A nanobody against ferredoxin–NADP reductase

Let's begin with an arginine. It sits on a strand in the FAD-binding domain of ferredoxin–NADP reductase from Picosynechococcus sp., near a lysine-rich loop and the start of a short helix. This patch is our target. Every structure and outcome here is computed, and none is measured at the bench.

Here is the target: KTPFLGKCIENYELVDEGGSGTVRHVTFDISEGDLRYLEGQSIGIIPPGEDKNGKPHKLRLYSIASTRHGDMEDNKTVSLCVRQLEYQDPESGETVYGVCSTYLCNLPVGTDDVKITGPVGKEMLL

And here is the starting nanobody: EVKLVESGGGLVQPGGSLRLSCAASGSILRFSDMGWYRQTPGKQRDLVADIDEDGYTNYGDSVKGRFTISRDNTKNTVYLQMNSLKPEDTAVYYCYGLTSFDIDYWGQGTQVTVSS

In silico complex, binder last:
Amino acid sequence: KTPFLGKCIENYELVDEGGSGTVRHVTFDISEGDLRYLEGQSIGIIPPGEDKNGKPHKLRLYSIASTRHGDMEDNKTVSLCVRQLEYQDPESGETVYGVCSTYLCNLPVGTDDVKITGPVGKEMLL
Amino acid sequence: EVKLVESGGGLVQPGGSLRLSCAASGSILRFSDMGWYRQTPGKQRDLVADIDEDGYTNYGDSVKGRFTISRDNTKNTVYLQMNSLKPEDTAVYYCYGLTSFDIDYWGQGTQVTVSS
């Protein structure tokens, strides 16, 4: 399925100063497309780039945080709460960050080529 | 380093069966999704089947009813039973895994050839 290209219009930290880790509220403008959703659904995000073997990344599902009318109740937006995922590699001792969660957490406001699919009717845990 | 290693590919006659296996090595990471894609020269990779850690499956339209995906979470291994094989199933089959920490991996691929 061809993804919709969304524009990031908000991205702000939800973890208080001094807290650990990163959780971001990320909002996309969807007003120029046909994406419609209901509360409790998920959208897919396809991160840019390639894996270690030069292969494209698979989409990841994120539960929608906004109501079906959007955060501004105008049917123009969808928002996500995204935790940047990480783990410590037991062999190297290095911290390894999740691909899509890091992409979204670092996403500059104004980015207009975010690949979005869906919605789909079930929630994915992250 | 995490690696996905496919096995079970080969040459088979139309109507035959093959079973692909893909095992993850080098890590105790848990995969939230594992699956199989296939690719013919000059084309994009197409979903064959995937399966999440709870056992929910998704199949490509052209393989529904003929292929069965399964996984063994204790061994980080995913299997693809391919029955009633057709010449159009000829492709390189790639194992795919997505970890619970949002890292995806692809295997090197294994050739499946169904000769008419």

Numbering runs sequentially along each chain, without an antibody scheme. In the binder's CDR3 loop, D102 and D104 both form salt bridges with that arginine, the target's R60. This design is the current lead, and each mutant is made from whichever design holds that place.

Given S to M at position 100 and Y to R at position 105, the first mutant is expected to fall far short of the current lead in binding. Both original CDR3 residues only graze the target, S100 at L85 and Y105 at D51 and Y87, yet the mutant has no reliable placement. Such light contacts don't explain the loss.

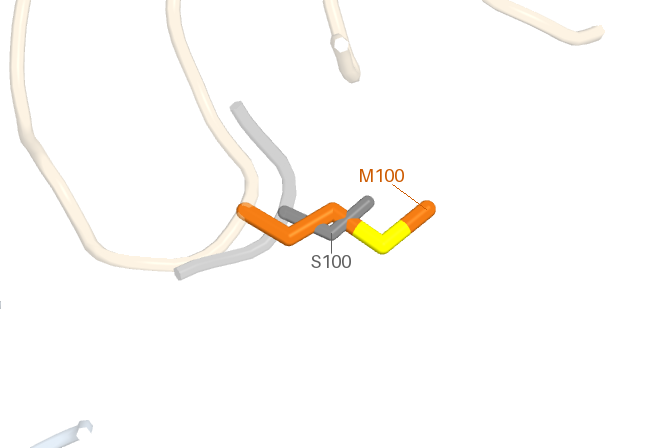
S to M at position 100 is laid onto the lead's pose, old side chain gray and new orange, with no target residue near enough to appear in blue. These views use one predicted model apiece and draw its polar contacts as dashes; the text goes by what most predictions agree on, which may be fewer bonds.

L to F at position 29 pushes predicted binding sharply downward. The CDR1 leucine rests against the target's Y87, and with phenylalanine no convincing complex emerges. An aromatic ring can ordinarily sit against tyrosine, so the cause is unclear.

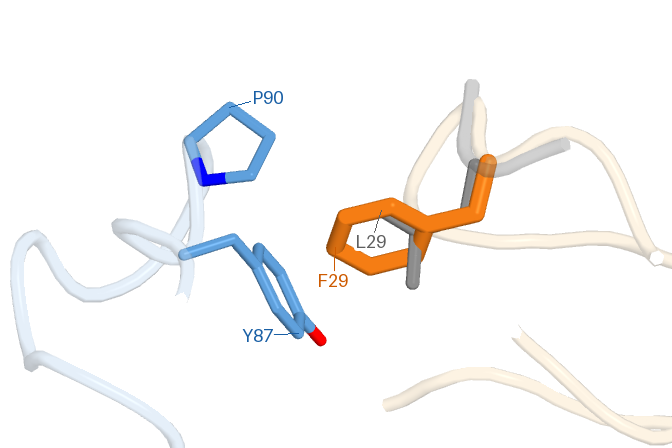
L to F at position 29 is overlaid on the lead's pose beside target Y87 and P90.

In simulations, the mutant with F to L at position 101 and D to L at position 102 binds far less favorably than the current lead. The binder's F101 lies against target E86 and Y87. D102, besides pairing with R60, hydrogen-bonds to the target's V99, C100 and S101 backbone, a helix start that naturally welcomes negative charge. Leucine offers no such charge, which may be why the pose becomes uncertain, though either swap could contribute.

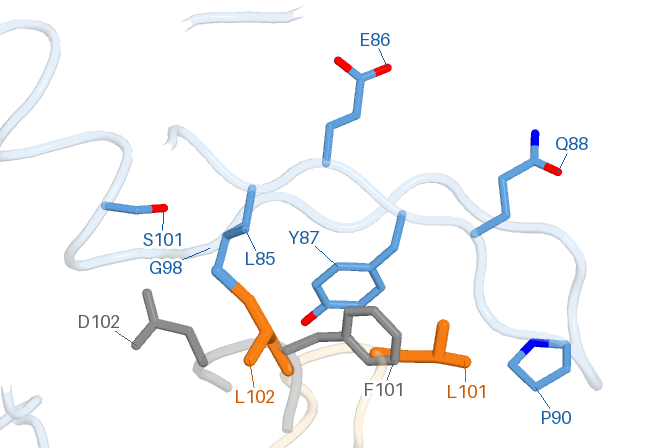
F to L at position 101 and D to L at position 102 appear with target E86, Y87 and S101.

Once we swap L to V at position 29 and D to K at position 102, the binder is predicted to grip much more loosely. No dependable pose remains. Valine shortens the side chain touching target Y87, while lysine brings a positive charge toward target R60, plausibly turning attraction into repulsion.

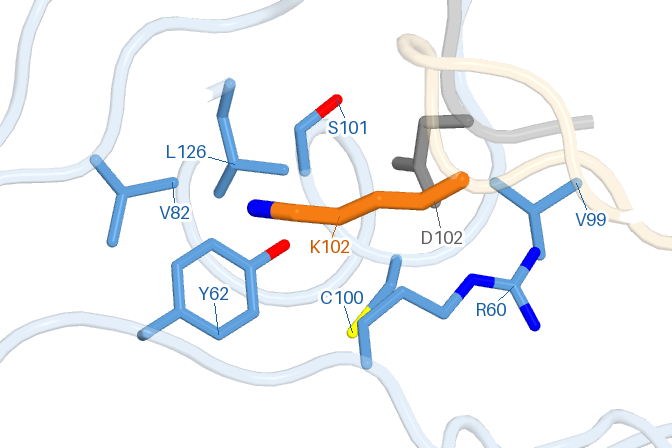
D to K at position 102 is overlaid on the lead's pose among target R60, Y62 and S101.

With D to W at position 33 and Y to W at position 96, we expect weaker binding than the current lead's. In CDR1, D33 has no stable partner, whereas W33 touches target K58 and L59 and hydrogen-bonds to the L59 backbone. In CDR3, W96 keeps the tyrosine's contact with K58. But the binder sits differently, so these contacts don't simply add to the old interface.

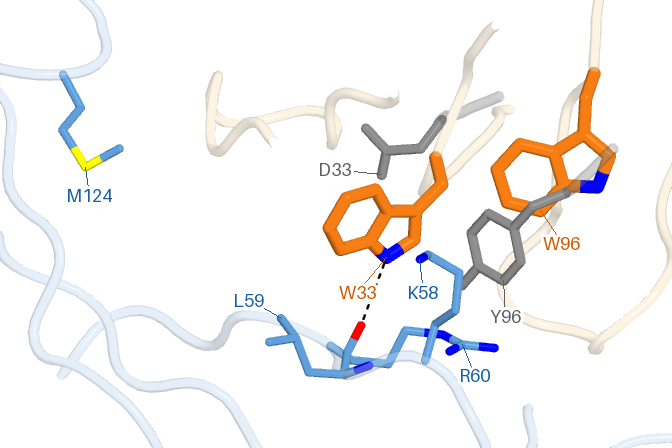
D to W at position 33 and Y to W at position 96 appear with target K58, L59 and R60.

Basically, Y to S at position 56 leaves predicted binding where it is. Neither side chain at this CDR2 position steadily engages the target, so the ring seems dispensable. The current lead stays.

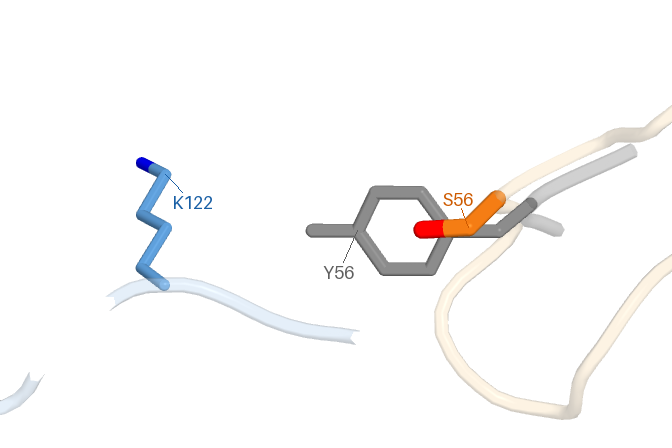
Y to S at position 56 is shown with target K122.

Modelled with F to Y at position 101 and D to V at position 102, the nanobody binds far less favorably. Tyrosine preserves the ring that meets target Y87, but valine cannot reproduce the aspartate's salt bridge or side-chain hydrogen bonds. That makes the lost acid the likelier reason no clear pose is found.

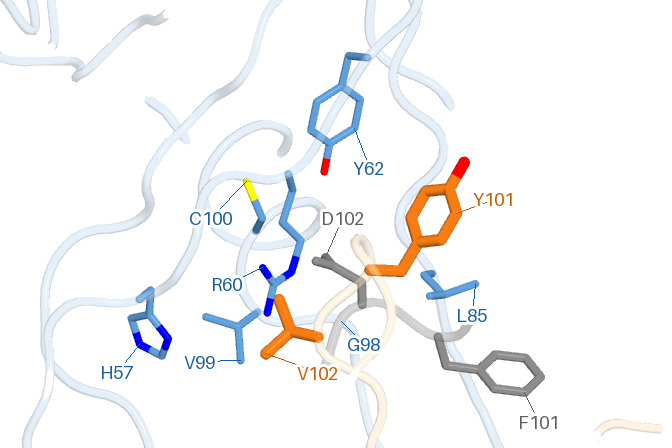
F to Y at position 101 and D to V at position 102 appear with target R60, L85 and V99.

Swap L to Q at position 29 and Y to L at position 96, and the predicted grip loosens greatly. The original residues lean on target Y87 and K58 respectively, and the mutant cannot be placed reliably. Making one contact polar and shrinking the other may remove useful support.

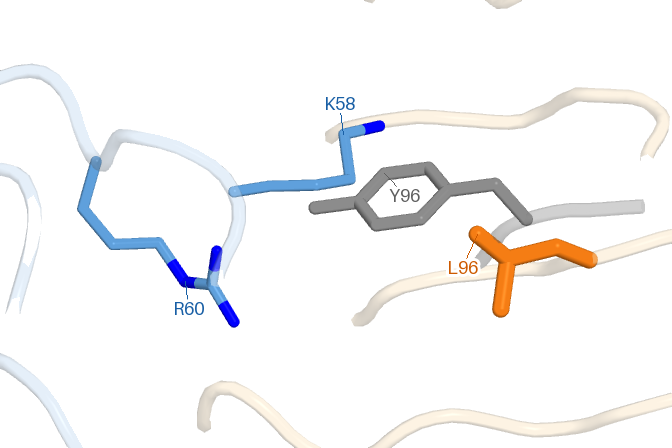
Y to L at position 96 is shown with target K58 and R60.

Given D to G at position 54 and S to E at position 100, the mutant is expected to surpass the current lead in binding. Position 54, in CDR2, has no lasting contact either way, and E100 only brushes target L85, as serine does. The binder's framework residue W106 even loses a backbone hydrogen bond to target N53. The contacts don't account for the gain, but both swaps carry forward.

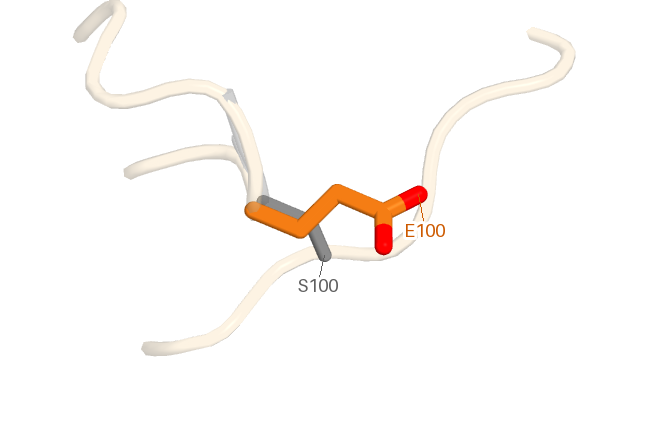
S to E at position 100 is shown, with no target residue close enough to draw.

Together, L to Y at position 29 and D to F at position 102 drive computed binding steeply down. The pose is uncertain, so we can't tell whether tyrosine still reaches target Y87. Phenylalanine presumably suits the polar niche between target R60 and the helix poorly.

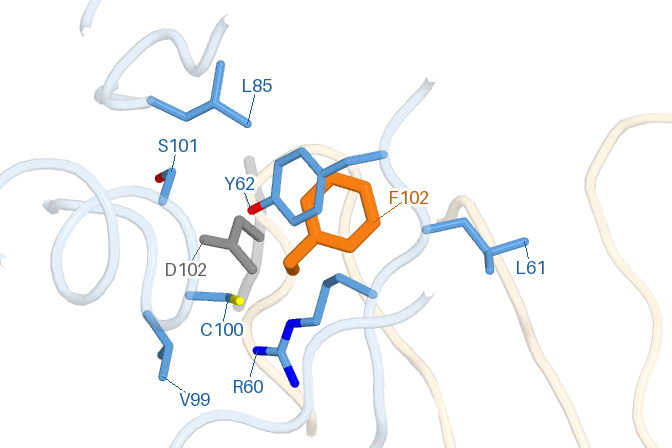
D to F at position 102 is overlaid on the lead's pose among target R60, Y62 and C100.

In simulations, F to L at position 101 with I to S at position 103 makes binding much less favorable. The ring against target E86 and Y87 goes, as does an isoleucine skimming target residues such as Y87 and V96. No trustworthy pose survives even with D102 intact, suggesting that its hydrophobic neighbors matter too.

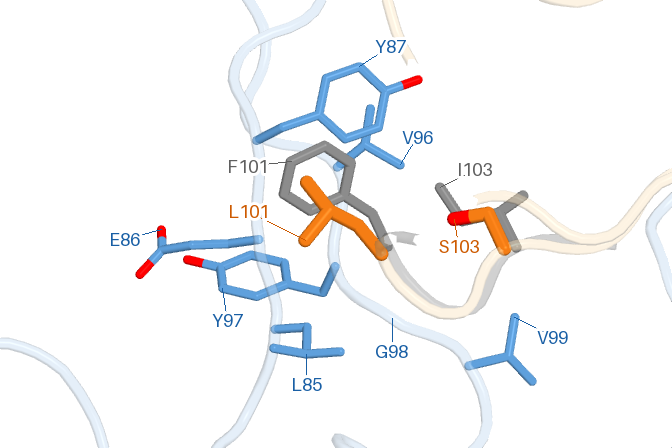
F to L at position 101 and I to S at position 103 appear with target E86, Y87 and V96.

Once we make Y to R at position 96 and D to P at position 104, the modelled grip is far looser. Arginine puts a positive charge where tyrosine meets target K58. Proline gives up the acid that pairs with target R60 and hydrogen-bonds to H57 and the K58 backbone. Either could explain the unresolved pose.

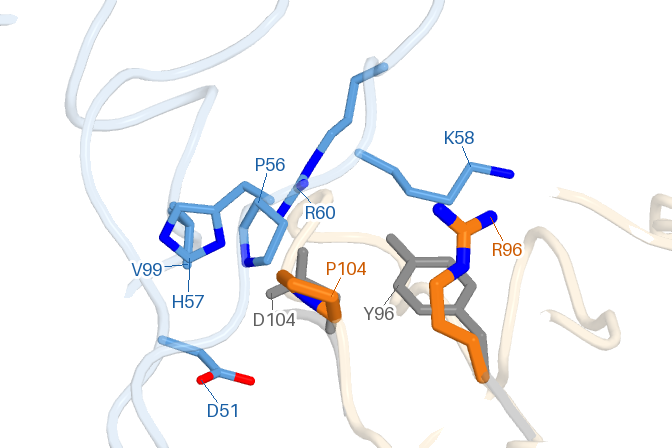
Y to R at position 96 and D to P at position 104 are overlaid on the lead's pose near target H57, K58 and R60.

Given L to F at position 29 and D to E at position 33, binding is expected to exceed the current lead's. F29 keeps the contact with target Y87, position 33 still has no steady partner, and the binder's W106 gains contact with target K58. Both swaps are kept. Remember that F29 alone fares badly in the starting design, so its effect apparently depends on E33, the swaps at 54 and 100, or both.

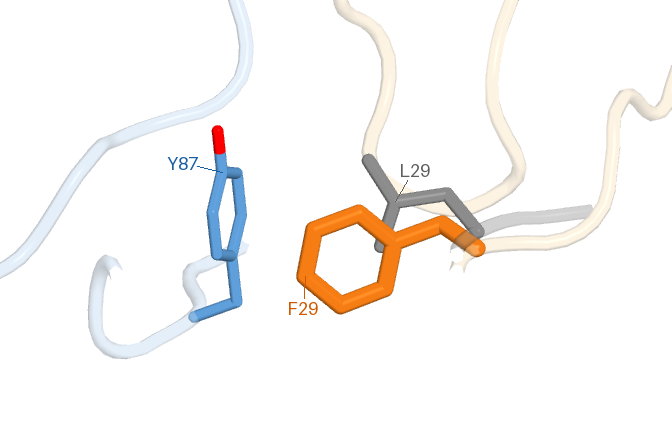
L to F at position 29 is shown beside target Y87.

F to M at position 101 with D to L at position 104 sends predicted binding far downward. A flexible chain replaces the ring against target Y87, and leucine cannot make the aspartate's polar bonds to target H57 and R60. Both losses may help leave the binder without a settled pose.

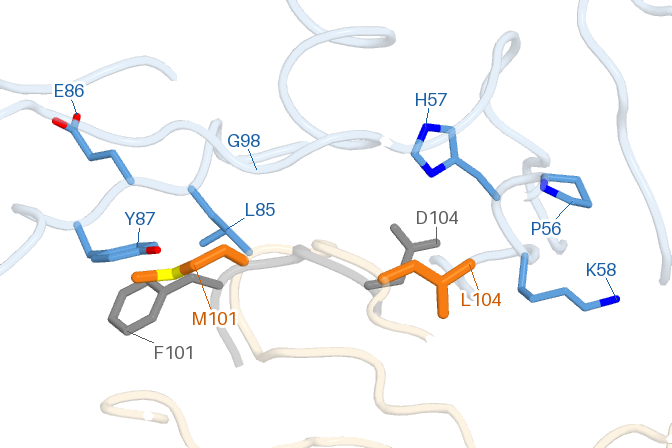
F to M at position 101 and D to L at position 104 are overlaid on the lead's pose near target H57, K58, E86 and Y87.

In the modelled complex, the mutant with S to N at position 32 binds about as favorably as the current lead. This CDR1 position holds no consistent contact with either side chain, and serine stays.

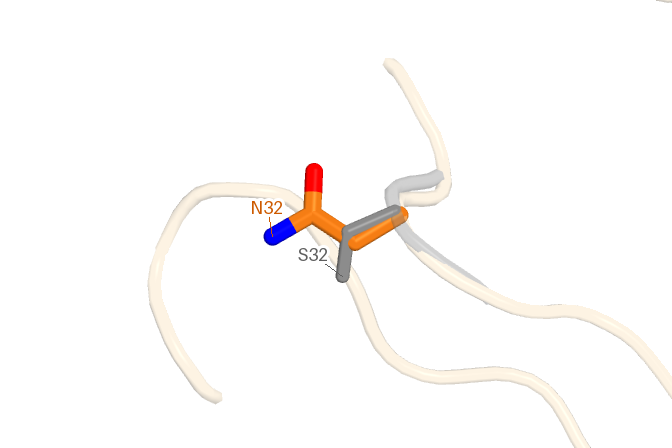
S to N at position 32 is shown, with no target residue within drawing range.

After Y to R at position 56 and T to N at position 99, the binder is predicted to grip about as tightly as before. Neither the CDR2 nor the CDR3 position steadily touches the target, before or after, and neither swap is kept.

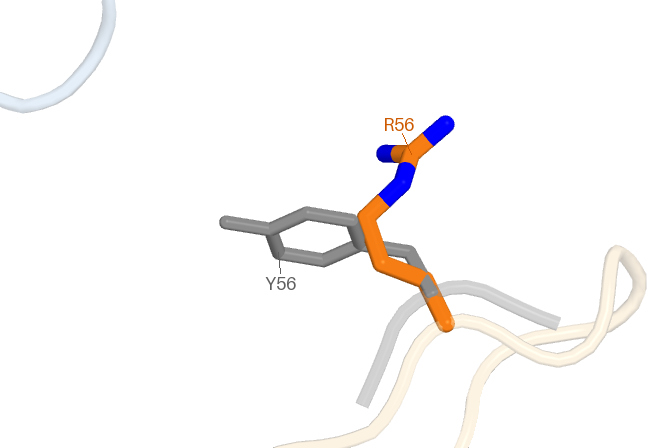
Y to R at position 56 appears without any nearby target residue.

With T to S at position 99, the mutant is expected to outdo the current lead in binding. Position 99 sheds a methyl group and still makes no steady contact. Elsewhere, W106 gains packing against target P56, while F29 loses its packing with target Y87 and D104 with target R60, though that salt bridge remains. The benefit may be indirect, through the shape of CDR3. This swap carries forward.

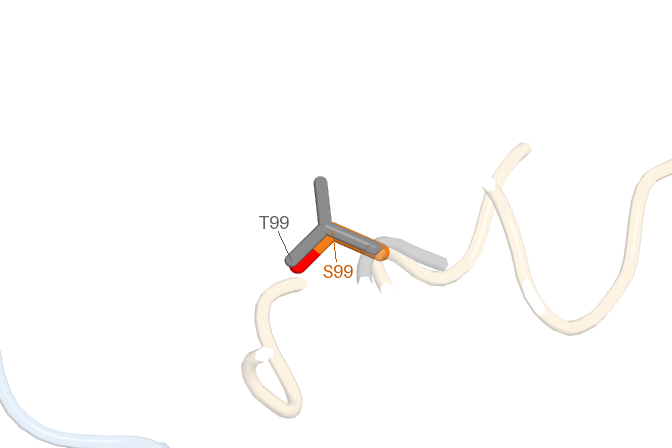
T to S at position 99 is shown, with no target residue near enough to include.

L to I at position 98 with D to E at position 104 pushes predicted binding strongly downward. I98 keeps leucine's contact with target R60 and adds K58. E104 still bonds to target H57 and R60, but loses the K58 backbone hydrogen bond and approaches the target's negative D51. W106 also loses its hold on target P56 and K58. New salt bridges from the binder's E33 and D50 to K58, and F29's return to Y87, don't compensate. The longer acid may simply overreach.

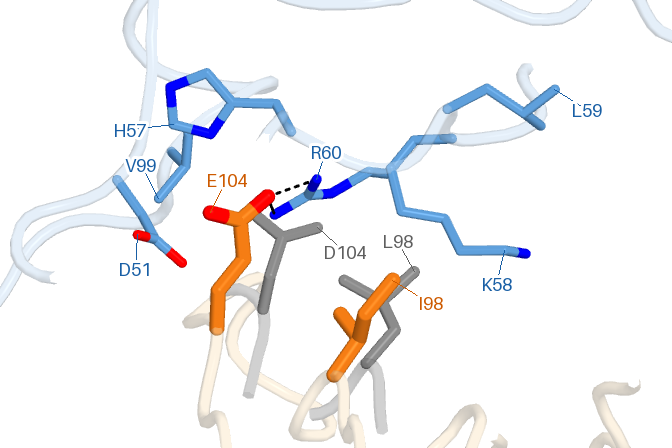
L to I at position 98 and D to E at position 104 appear with target D51, H57, K58 and R60.

The best design overall therefore carries F29, E33, G54, S99 and E100. It is predicted to bind far better than the start, with a confidently modelled interface.

Here is its sequence: EVKLVESGGGLVQPGGSLRLSCAASGSIFRFSEMGWYRQTPGKQRDLVADIDEGGYTNYGDSVKGRFTISRDNTKNTVYLQMNSLKPEDTAVYYCYGLSEFDIDYWGQGTQVTVSS

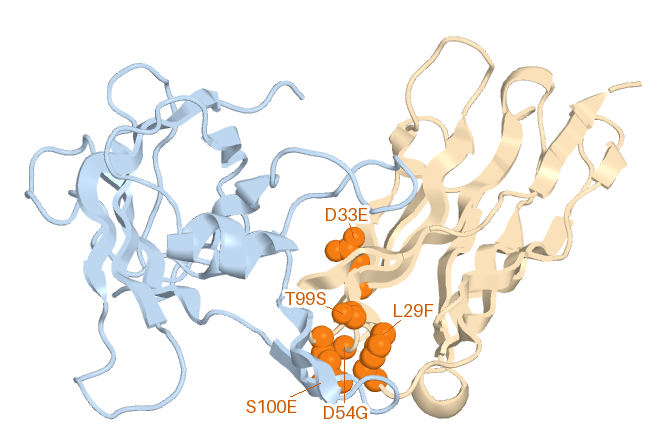
The whole final complex shows the target in pale blue and the binder in pale orange, with side chains changed from the start as orange spheres.

So what does this target want? The predictions favor aspartates at binder positions 102 and 104, both paired with target R60, one capping the helix and the other reaching H57 and the K58 backbone. Around them they favor aromatic and hydrophobic support: F101 and I103 against target Y87, L98 against R60, Y96 against K58, and W106 along K55, P56 and K58.

They disfavor replacing either aspartate, F101 or Y96, although those swaps always come paired with another, so individual blame is uncertain. Even a mutant that keeps the charge with glutamate at 104 fares poorly. The predicted gains come from positions with light contact or none, so preserve the CDR3 core, vary its surroundings, and judge each swap in the sequence that carries it.